# Side-chain swaps in a minibinder against FliW

A phenylalanine near the C-terminus of FliW, a bacterial flagellar assembly factor, stands out in the site considered here: it sits in a loop and offers a binder a broad aromatic surface. Our binder is a helical miniprotein of 63 residues.

Target sequence: MKINTLQFGKLEYDENQIVKFPEGILGFEELKEYLLIKTDNELFYWLTSVDNPNVAFPLIGIRLIDSEFLEKPDSEAFGIVKLDKDPLNITVNLKAPVYINQEIKEGFQTVLDEDKYPVSYQLFKED

Starting binder: MYTKEDLEALKQDEDFKKKLLNWAKRPRVKGGTDEEIANYLLTIMELMIEAGIDIKRMIEHFN

Co-folded model of the target and the binder:
């Protein structure tokens, strides 16, 4: 199977590489199937929709930001990165983590009730 | 305006490497060694290039 991505051009993938999101992702609930593409240094991922490859989310593992972040069993927690040309505007959504279980290839997004985790966590601070 | 090739050249620049490691000590990232955090910063610049976002302002922010 092949898709044409904005970030990587044409990619070939097997059906067993698809990560299913039965509830979708907020704002894109109709998109249920994604590829989780590791970056070259294995620290960040792209979550790219199979049905609409123009929709892709950069992900950072939340424990890299907060090592005490509670994860779900068998699932890693990711924050969606909002990229911007101004580094002070680059943020990570810690309020609505994306959980992915790579063993069963399923994921979901949930909104945390806690005030501790902001929607727009600034990755870089001013000073 | 910056390409992946431009970023690879910056990775070899000793002044750029020193500035990048100094940024890695900032408190907005709570885990990891300075080197791991510096790799996160490089990966963010790679993501920006892949998304068609100019990294010029990010590089200027290091200065």
């Amino acid at each position: 199977m092949k898709i044409n991505t904005l970030q990587f051009g044409k990619l070939e993938y097997d059906e067993n590489q698809i990560v299913k999101f039965p509830e979708g992702i907020l704002g894109f609930e109709e998109l249920k199937e994604y590829l989780l593409i590791k970056t070259d240094n294995e620290l960040f991922y792209w979550l790219t929709s199979v049905d609409n490859p123009n929709v892709a989310f950069p992900l950072i593992g939340i424990r890299l930001i907060d090592s005490e972040f509670l994860e779900k069993p068998d699932s890693e927690a990711f924050g969606i990165v909002k990229l911007d040309k101004d580094p002070l505007n680059i943020t990570v959504n810690l309020k609505a983590p994306v959980y992915i279980n790579q063993e069963i290839k399923e994921g979901f997004q949930t909104v945390l009730d806690e005030d501790k985790y902001p929607v727009s966590y600034q990755l870089f601070k001013e000073d | 305006m910056y390409t992946k090739e431009d970023l690879e050249a910056l990775k070899q620049d000793e002044d750029f490497k020193k500035k990048l490691l100094n940024w890695a000590k900032r408190p907005r990232v709570k885990g990891g060694t300075d080197e791991e955090i510096a790799n996160y910063l490089l990966t963010i610049m790679e993501l920006m290039i892949e998304a068609g976002i100019d990294i010029k302002r990010m590089i200027e922010h290091f200065n």

Nothing here is measured, and every structure and outcome is a computed prediction.

That phenylalanine is target Phe124, which binder Trp23, Arg28, Leu41, Ile44 and Met58 surround at the start. The binder's third helix runs across target Phe44 and Trp46, while its fourth meets target Lys85, Pro87 and Leu88. Every swap is made in the binder, and each trial is compared with the best design so far, called the reference.

## 1. Met48Lys and Ile53Leu

The predicted verdict on Met48Lys with Ile53Leu is reduced binding. In the reference, Met48 of helix 3 grazes the target loop from Leu83 to Lys85, and Ile53, just beyond that helix, rests against target Leu83 and Lys85. The variant has no reliable placement, so its contacts cannot be read. A new positive charge near target Lys85 may be unwelcome, but the reshaped side chain at 53 could also matter. Neither swap is kept.

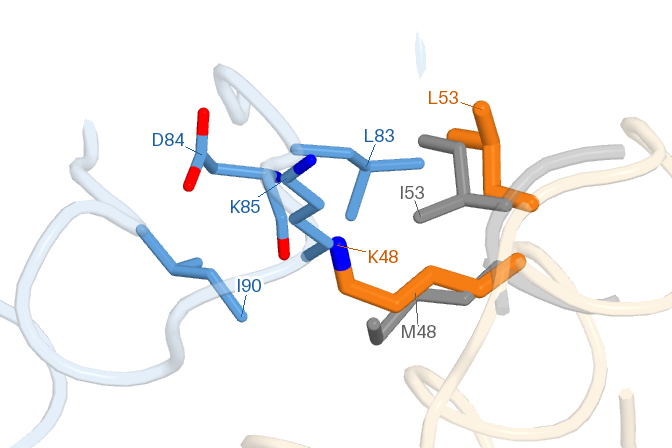
Ile53Leu and Met48Lys laid onto the reference pose near target Leu83, Asp84, Lys85 and Ile90, with old side chains gray, new ones orange and target residues blue. Here and below, any dashes link polar atoms that lie close in one sampled model; the text goes by what most predictions agree on, which may be fewer bonds.

## 2. Met48Leu and Ala51Tyr

Put simply, Met48Leu with Ala51Tyr is predicted to make this binder stick less tightly. Ala51, in helix 3, originally sets its methyl group against target Trp46. Tyrosine may be too bulky there, and branched leucine may fit position 48 less well than flexible methionine. The modelled complex is too uncertain to settle this, and the reference stands.

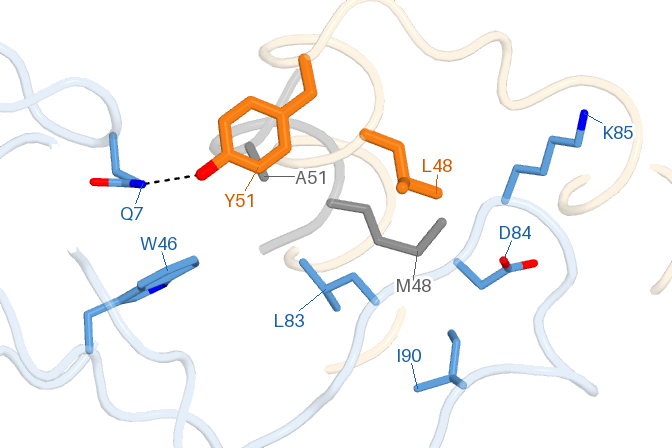
Met48Leu and Ala51Tyr, with target residues including Trp46, Leu83 and Lys85.

## 3. Arg28Leu and Thr43Trp

Binding-wise, the Arg28Leu and Thr43Trp variant is predicted to be about unchanged. Loop residue Arg28 lies along target Tyr121 to Lys125 and hydrogen-bonds to that stretch, whereas leucine touches only Tyr121. In helix 3, tryptophan retains Thr43's contact with target Phe44 but loses its hydrogen bond to target Asn41. The binder shifts, forming hydrogen bonds from its Trp23 backbone to that of target Lys125 and from its Lys25 to target Gln122. Gains plausibly offset losses, and the reference stays.

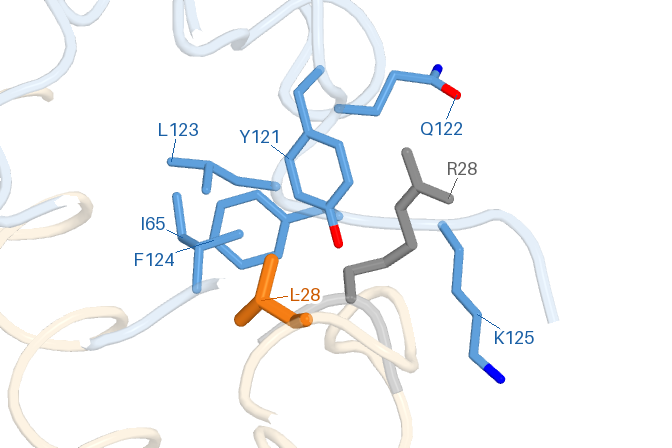
Arg28Leu beside target Ile65 and the stretch from Tyr121 to Lys125.

## 4. Arg26Trp and Met58His

For Arg26Trp with Met58His, the computed verdict is reduced binding. Arg26 in helix 2 only skims the target's tail, but Met58 in helix 4 nestles against target Pro87 and Phe124. Polar histidine may suit those nonpolar neighbors poorly. With no dependable pose for the variant, neither swap can be singled out, and both are dropped.

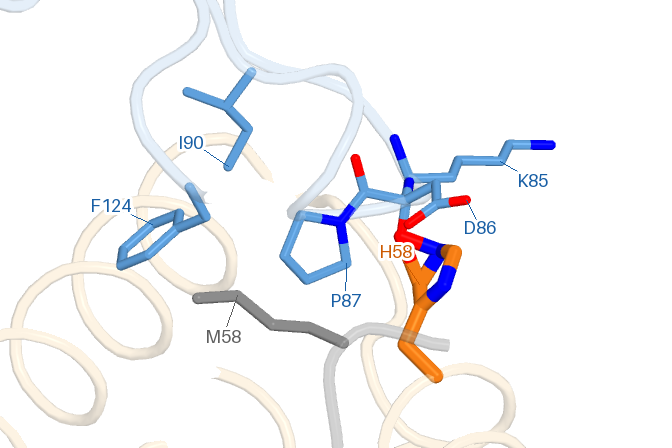
Met58His among target Lys85, Asp86, Pro87, Ile90 and Phe124.

## 5. Gly32Lys and Met58Phe

In short, Gly32Lys with Met58Phe is predicted to make the binder stick far more tightly. Loop position 32 has no lasting contact as glycine, but as lysine it hydrogen-bonds to the backbone of target Leu64. Phe58 keeps target Pro87 as a neighbor and exchanges Phe124 for Lys85 and Ile90. Binder Ile37 and Tyr40 now reach target Phe124, while binder Arg28 releases target Tyr121 and Gln122.

A rigid nonpolar ring probably fits well against proline, isoleucine and the hydrocarbon stem of lysine, though the credit cannot be divided between the swaps. Both enter the reference.

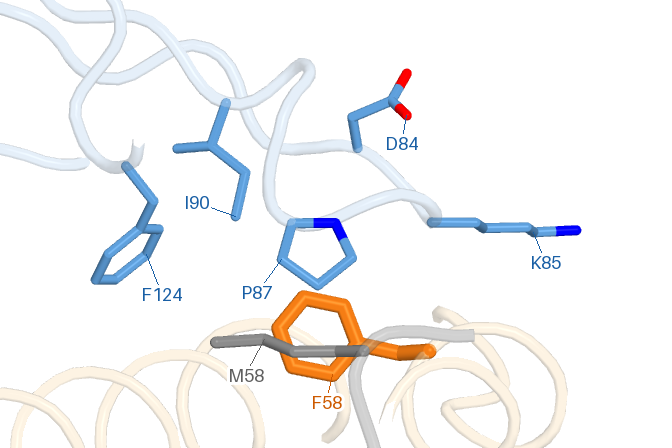
Met58Phe with target Asp84, Lys85, Pro87, Ile90 and Phe124.

## 6. Glu46Gln and Phe62Tyr

In predicted binding, the Glu46Gln and Phe62Tyr variant is severely impaired. Glutamine in helix 3 replaces a like-charge approach to target Asp40 with a hydrogen bond, which looks favorable by itself. In helix 4, however, tyrosine loses Phe62's contact with target Pro87. Binder Ile37 and Tyr40 also leave target Phe124, with Tyr40 moving to target Phe44 and Ile60. The lost packing may outweigh the local electrostatic relief. The pair is discarded.

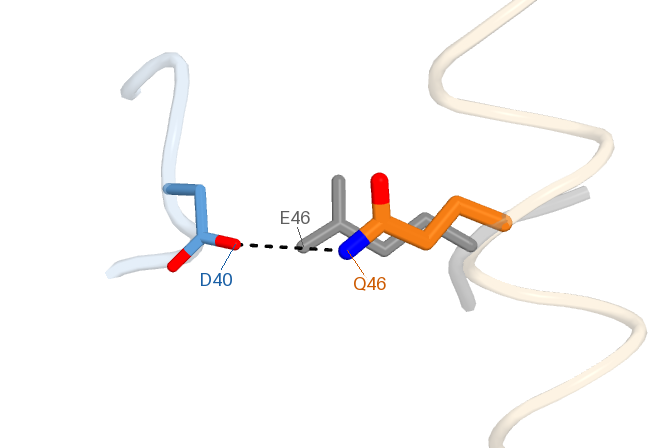
Glu46Gln next to target Asp40.

## 7. Arg57Glu

The modelled verdict on Arg57Glu is improved binding. This helix 4 position lies against target Lys85 before and after, so reversing its charge probably turns repulsion into attraction, although no salt bridge appears between them. Farther away, binder Arg26 gains a salt bridge with target Asp127, and binder Arg28 a hydrogen bond to the backbone of target Lys125. Glu57 is carried forward.

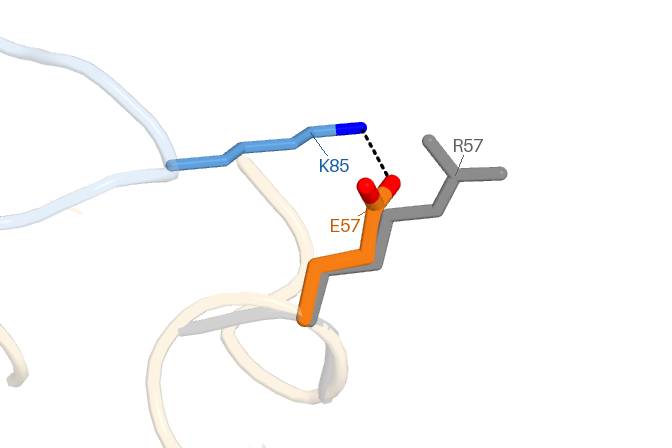
Arg57Glu next to target Lys85.

## 8. Met48Glu

Put simply, Met48Glu is expected to loosen the binder's hold. In the current reference, Met48 leans on target Leu83 and Lys85. Glutamate keeps the Leu83 contact and hydrogen-bonds to the backbone of target Asp84, but leaves Lys85. The distant bonds gained in trial 7 vanish, as does binder Phe62's contact with target Pro87. This isolated swap suggests that methionine's long, uncharged chain suits the loop better, and Met48 stays.

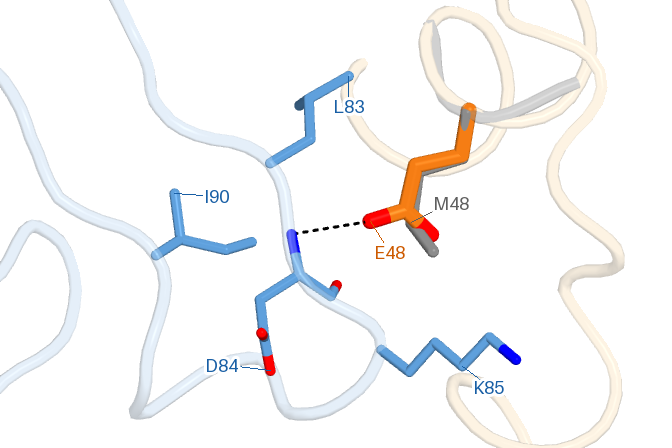
Met48Glu with target Leu83, Asp84, Lys85 and Ile90.

## 9. Trp23Lys and Glu50Tyr

Binding-wise, the Trp23Lys and Glu50Tyr variant is computed to be greatly impaired. Trp23 in helix 2 spans target Pro87, Leu88 and Phe124, whereas lysine finds no steady partner. Glu50 in helix 3 touches target Gln7 and Phe8 and hydrogen-bonds to target Trp46, while tyrosine retains only Gln7. Losing either the aromatic cover or the polar anchor could be costly. Neither swap is retained.

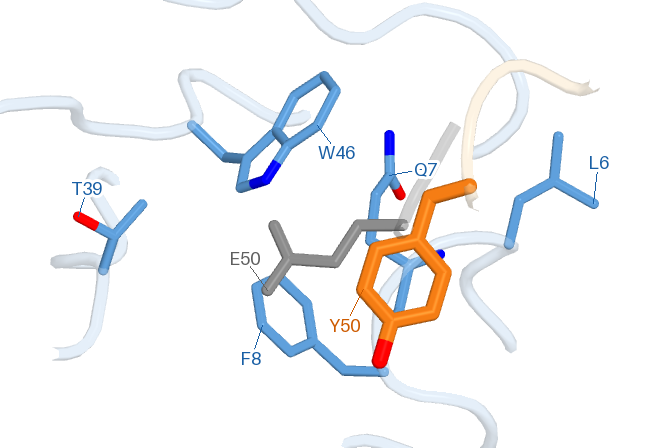
Glu50Tyr with target Leu6, Gln7, Phe8, Thr39 and Trp46.

## 10. Asp54Gly and Phe58Ser

The verdict on Asp54Gly with Phe58Ser is a large predicted loss of binding. The variant cannot be placed with confidence, but serine is presumably too small and polar to replace a ring lying against target Lys85, Pro87 and Ile90. Asp54 hardly meets target Lys85, though glycine there could slacken the loop before helix 4. The reference is unchanged.

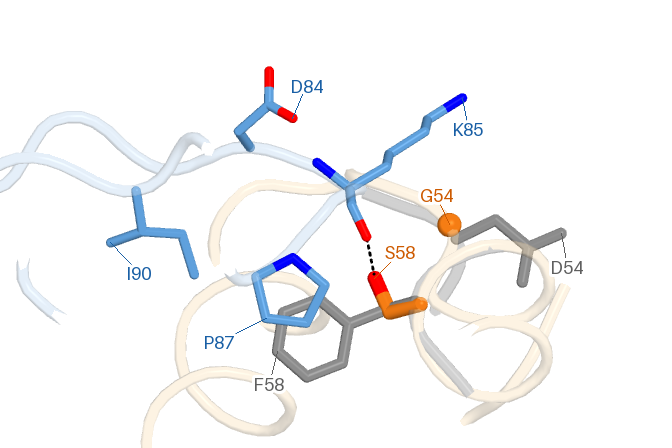
Phe58Ser and Asp54Gly near target Asp84, Lys85, Pro87 and Ile90.

## 11. Ile37Val

In plain terms, Ile37Val is predicted to leave the binder sticking about as before. Both side chains reach target Phe124 from helix 3, so isoleucine's extra carbon seems dispensable. With no clear gain, the reference keeps Ile37.

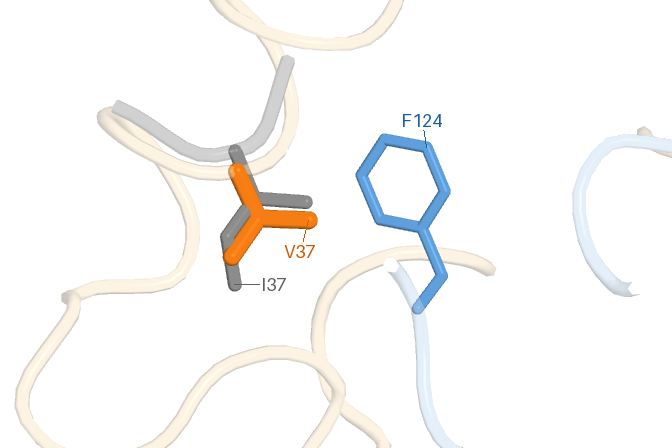
Ile37Val beside target Phe124.

## 12. Arg28Asp and His61Arg

For the Arg28Asp and His61Arg variant, modelled binding is strongly impaired. Arg28 touches target Phe124 and hydrogen-bonds to the backbone of target Lys125. In the shifted pose, aspartate instead bonds through its backbone to target Ser67 and sits near the like-charged target Glu68. In helix 4, Arg61 turns histidine's contact with target Asp86 into a salt bridge, yet binder Trp23 loses target Pro87, Leu88 and Phe124. The new bridge apparently cannot pay for the rearrangement, and both swaps are dropped.

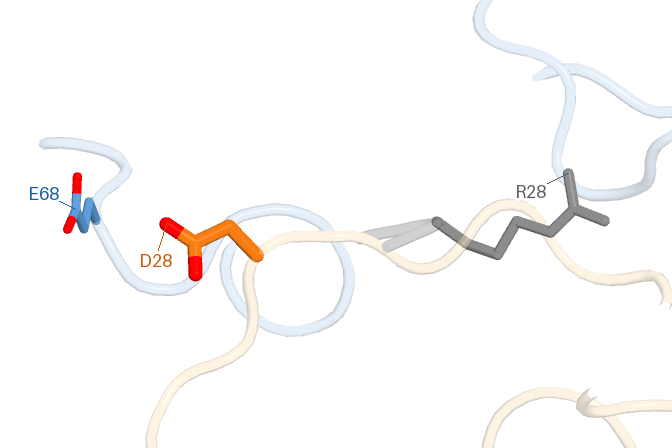
Arg28Asp near target Glu68, with the old binder laid onto the new pose.

## 13. Lys32Tyr and Met48Ala

The computed verdict on Lys32Tyr with Met48Ala is sharply reduced binding. Lys32 only brushes target Leu64 in this reference, while Met48 lies against target Leu83 and Lys85. Alanine probably cannot reach that loop, but no trustworthy pose emerges, and the tyrosine may contribute too. The reference stands.

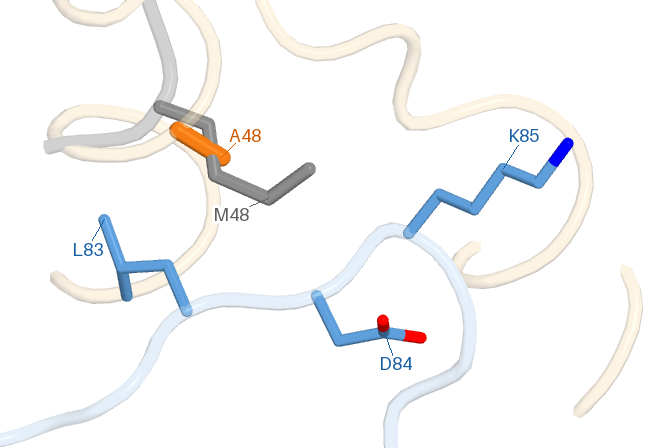
Met48Ala with target Leu83, Asp84 and Lys85.

## 14. Pro27Asp

Put simply, Pro27Asp leaves the predicted grip much the same. Either residue makes only glancing contact with target Lys125, which may explain why this loop position tolerates such different chemistry. Pro27 stays.

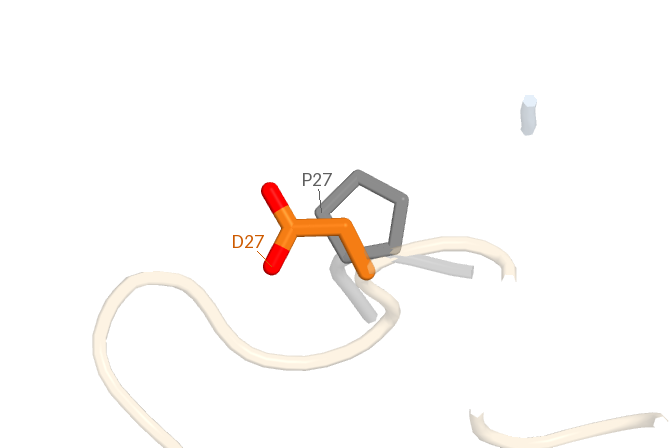
Pro27Asp, with no target residue close enough to be drawn.

## 15. Trp23Tyr and Thr43Gly

Binding-wise, the Trp23Tyr and Thr43Gly variant is predicted to be improved. The local contacts do not explain this. Tyrosine keeps target Pro87 but gives up Leu88 and Phe124, and glycine loses threonine's hydrogen bond to target Asn41 and most of its packing.

Elsewhere, binder Lys4 gains a salt bridge with target Asp40, binder Arg26 switches from target Asp127 to Glu126, and binder Pro27 replaces Arg28 against target Phe124. Smaller side chains may let the binder settle differently. Both swaps join the reference.

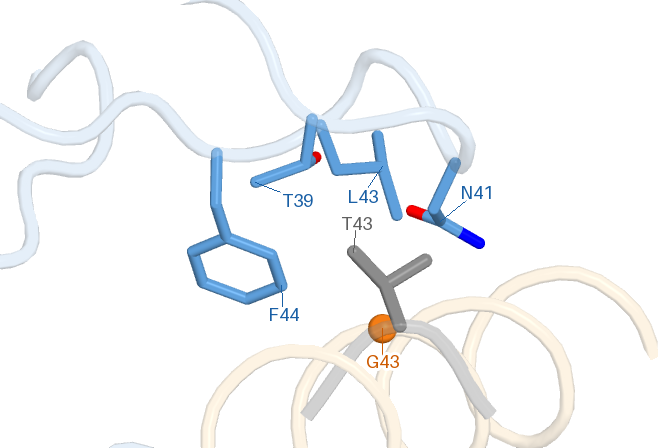
Thr43Gly with target Thr39, Asn41, Leu43 and Phe44.

## 16. Arg28Gln

The predicted verdict on Arg28Gln is reduced binding. Both residues make the same backbone hydrogen bond with target Lys125, so the contacts offer no explanation. Positive charge might help near the target's acidic tail in this pose, although trial 3 removes it without net cost in another setting. Arg28 is retained.

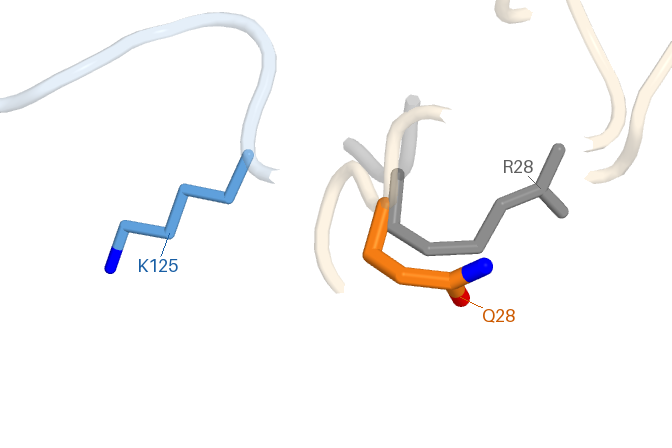
Arg28Gln beside target Lys125.

## What FliW wants from a binder

The best design comes from trial 15 and carries Trp23Tyr, Gly32Lys, Thr43Gly, Arg57Glu and Met58Phe. Its interface is confidently modelled, and it is predicted to bind far better than the start.

Final binder: MYTKEDLEALKQDEDFKKKLLNYAKRPRVKGKTDEEIANYLLGIMELMIEAGIDIKEFIEHFN

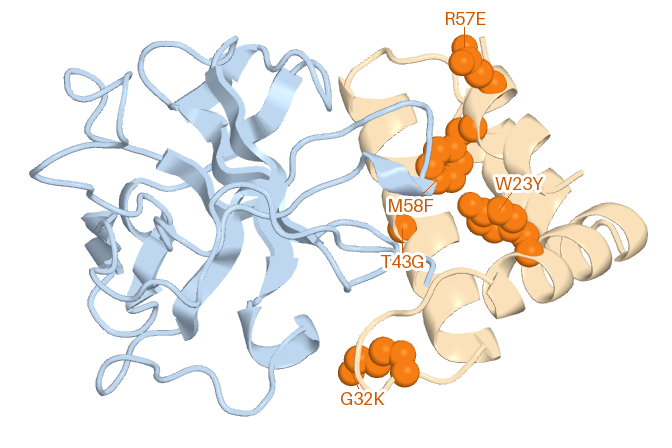
The final complex, with the target pale blue, the binder pale orange and side chains that differ from the start as orange spheres.

The predictions favor a largely nonpolar face on helix 3. Binder Ile37, Tyr40, Leu41 and Ile44 gather around target Phe124, while binder Leu47 covers target Phe44 and Trp46. Small Ala51 and hydrogen-bonding Glu50 complete the binder's contact with that tryptophan. Several of these roles rest on modelled contacts alone.

Against target Leu83 to Ile90, the favored binder has methionine at 48, a negative charge at 57, phenylalanine at 58 and an aromatic ring at 23. Arginine at 28 is preferred beside the target's tail. Single swaps support the choices at 28, 48 and 57, whereas the evidence for 23 and 58 comes from pairs.

The predictions disfavor glutamate at 48 and, less separably, polar residues at 58, lysine at 23, aspartate at 28 and tyrosine at 50 or 51. They also caution against gaining a hydrogen bond or salt bridge at the expense of packing around target Pro87 and Phe124.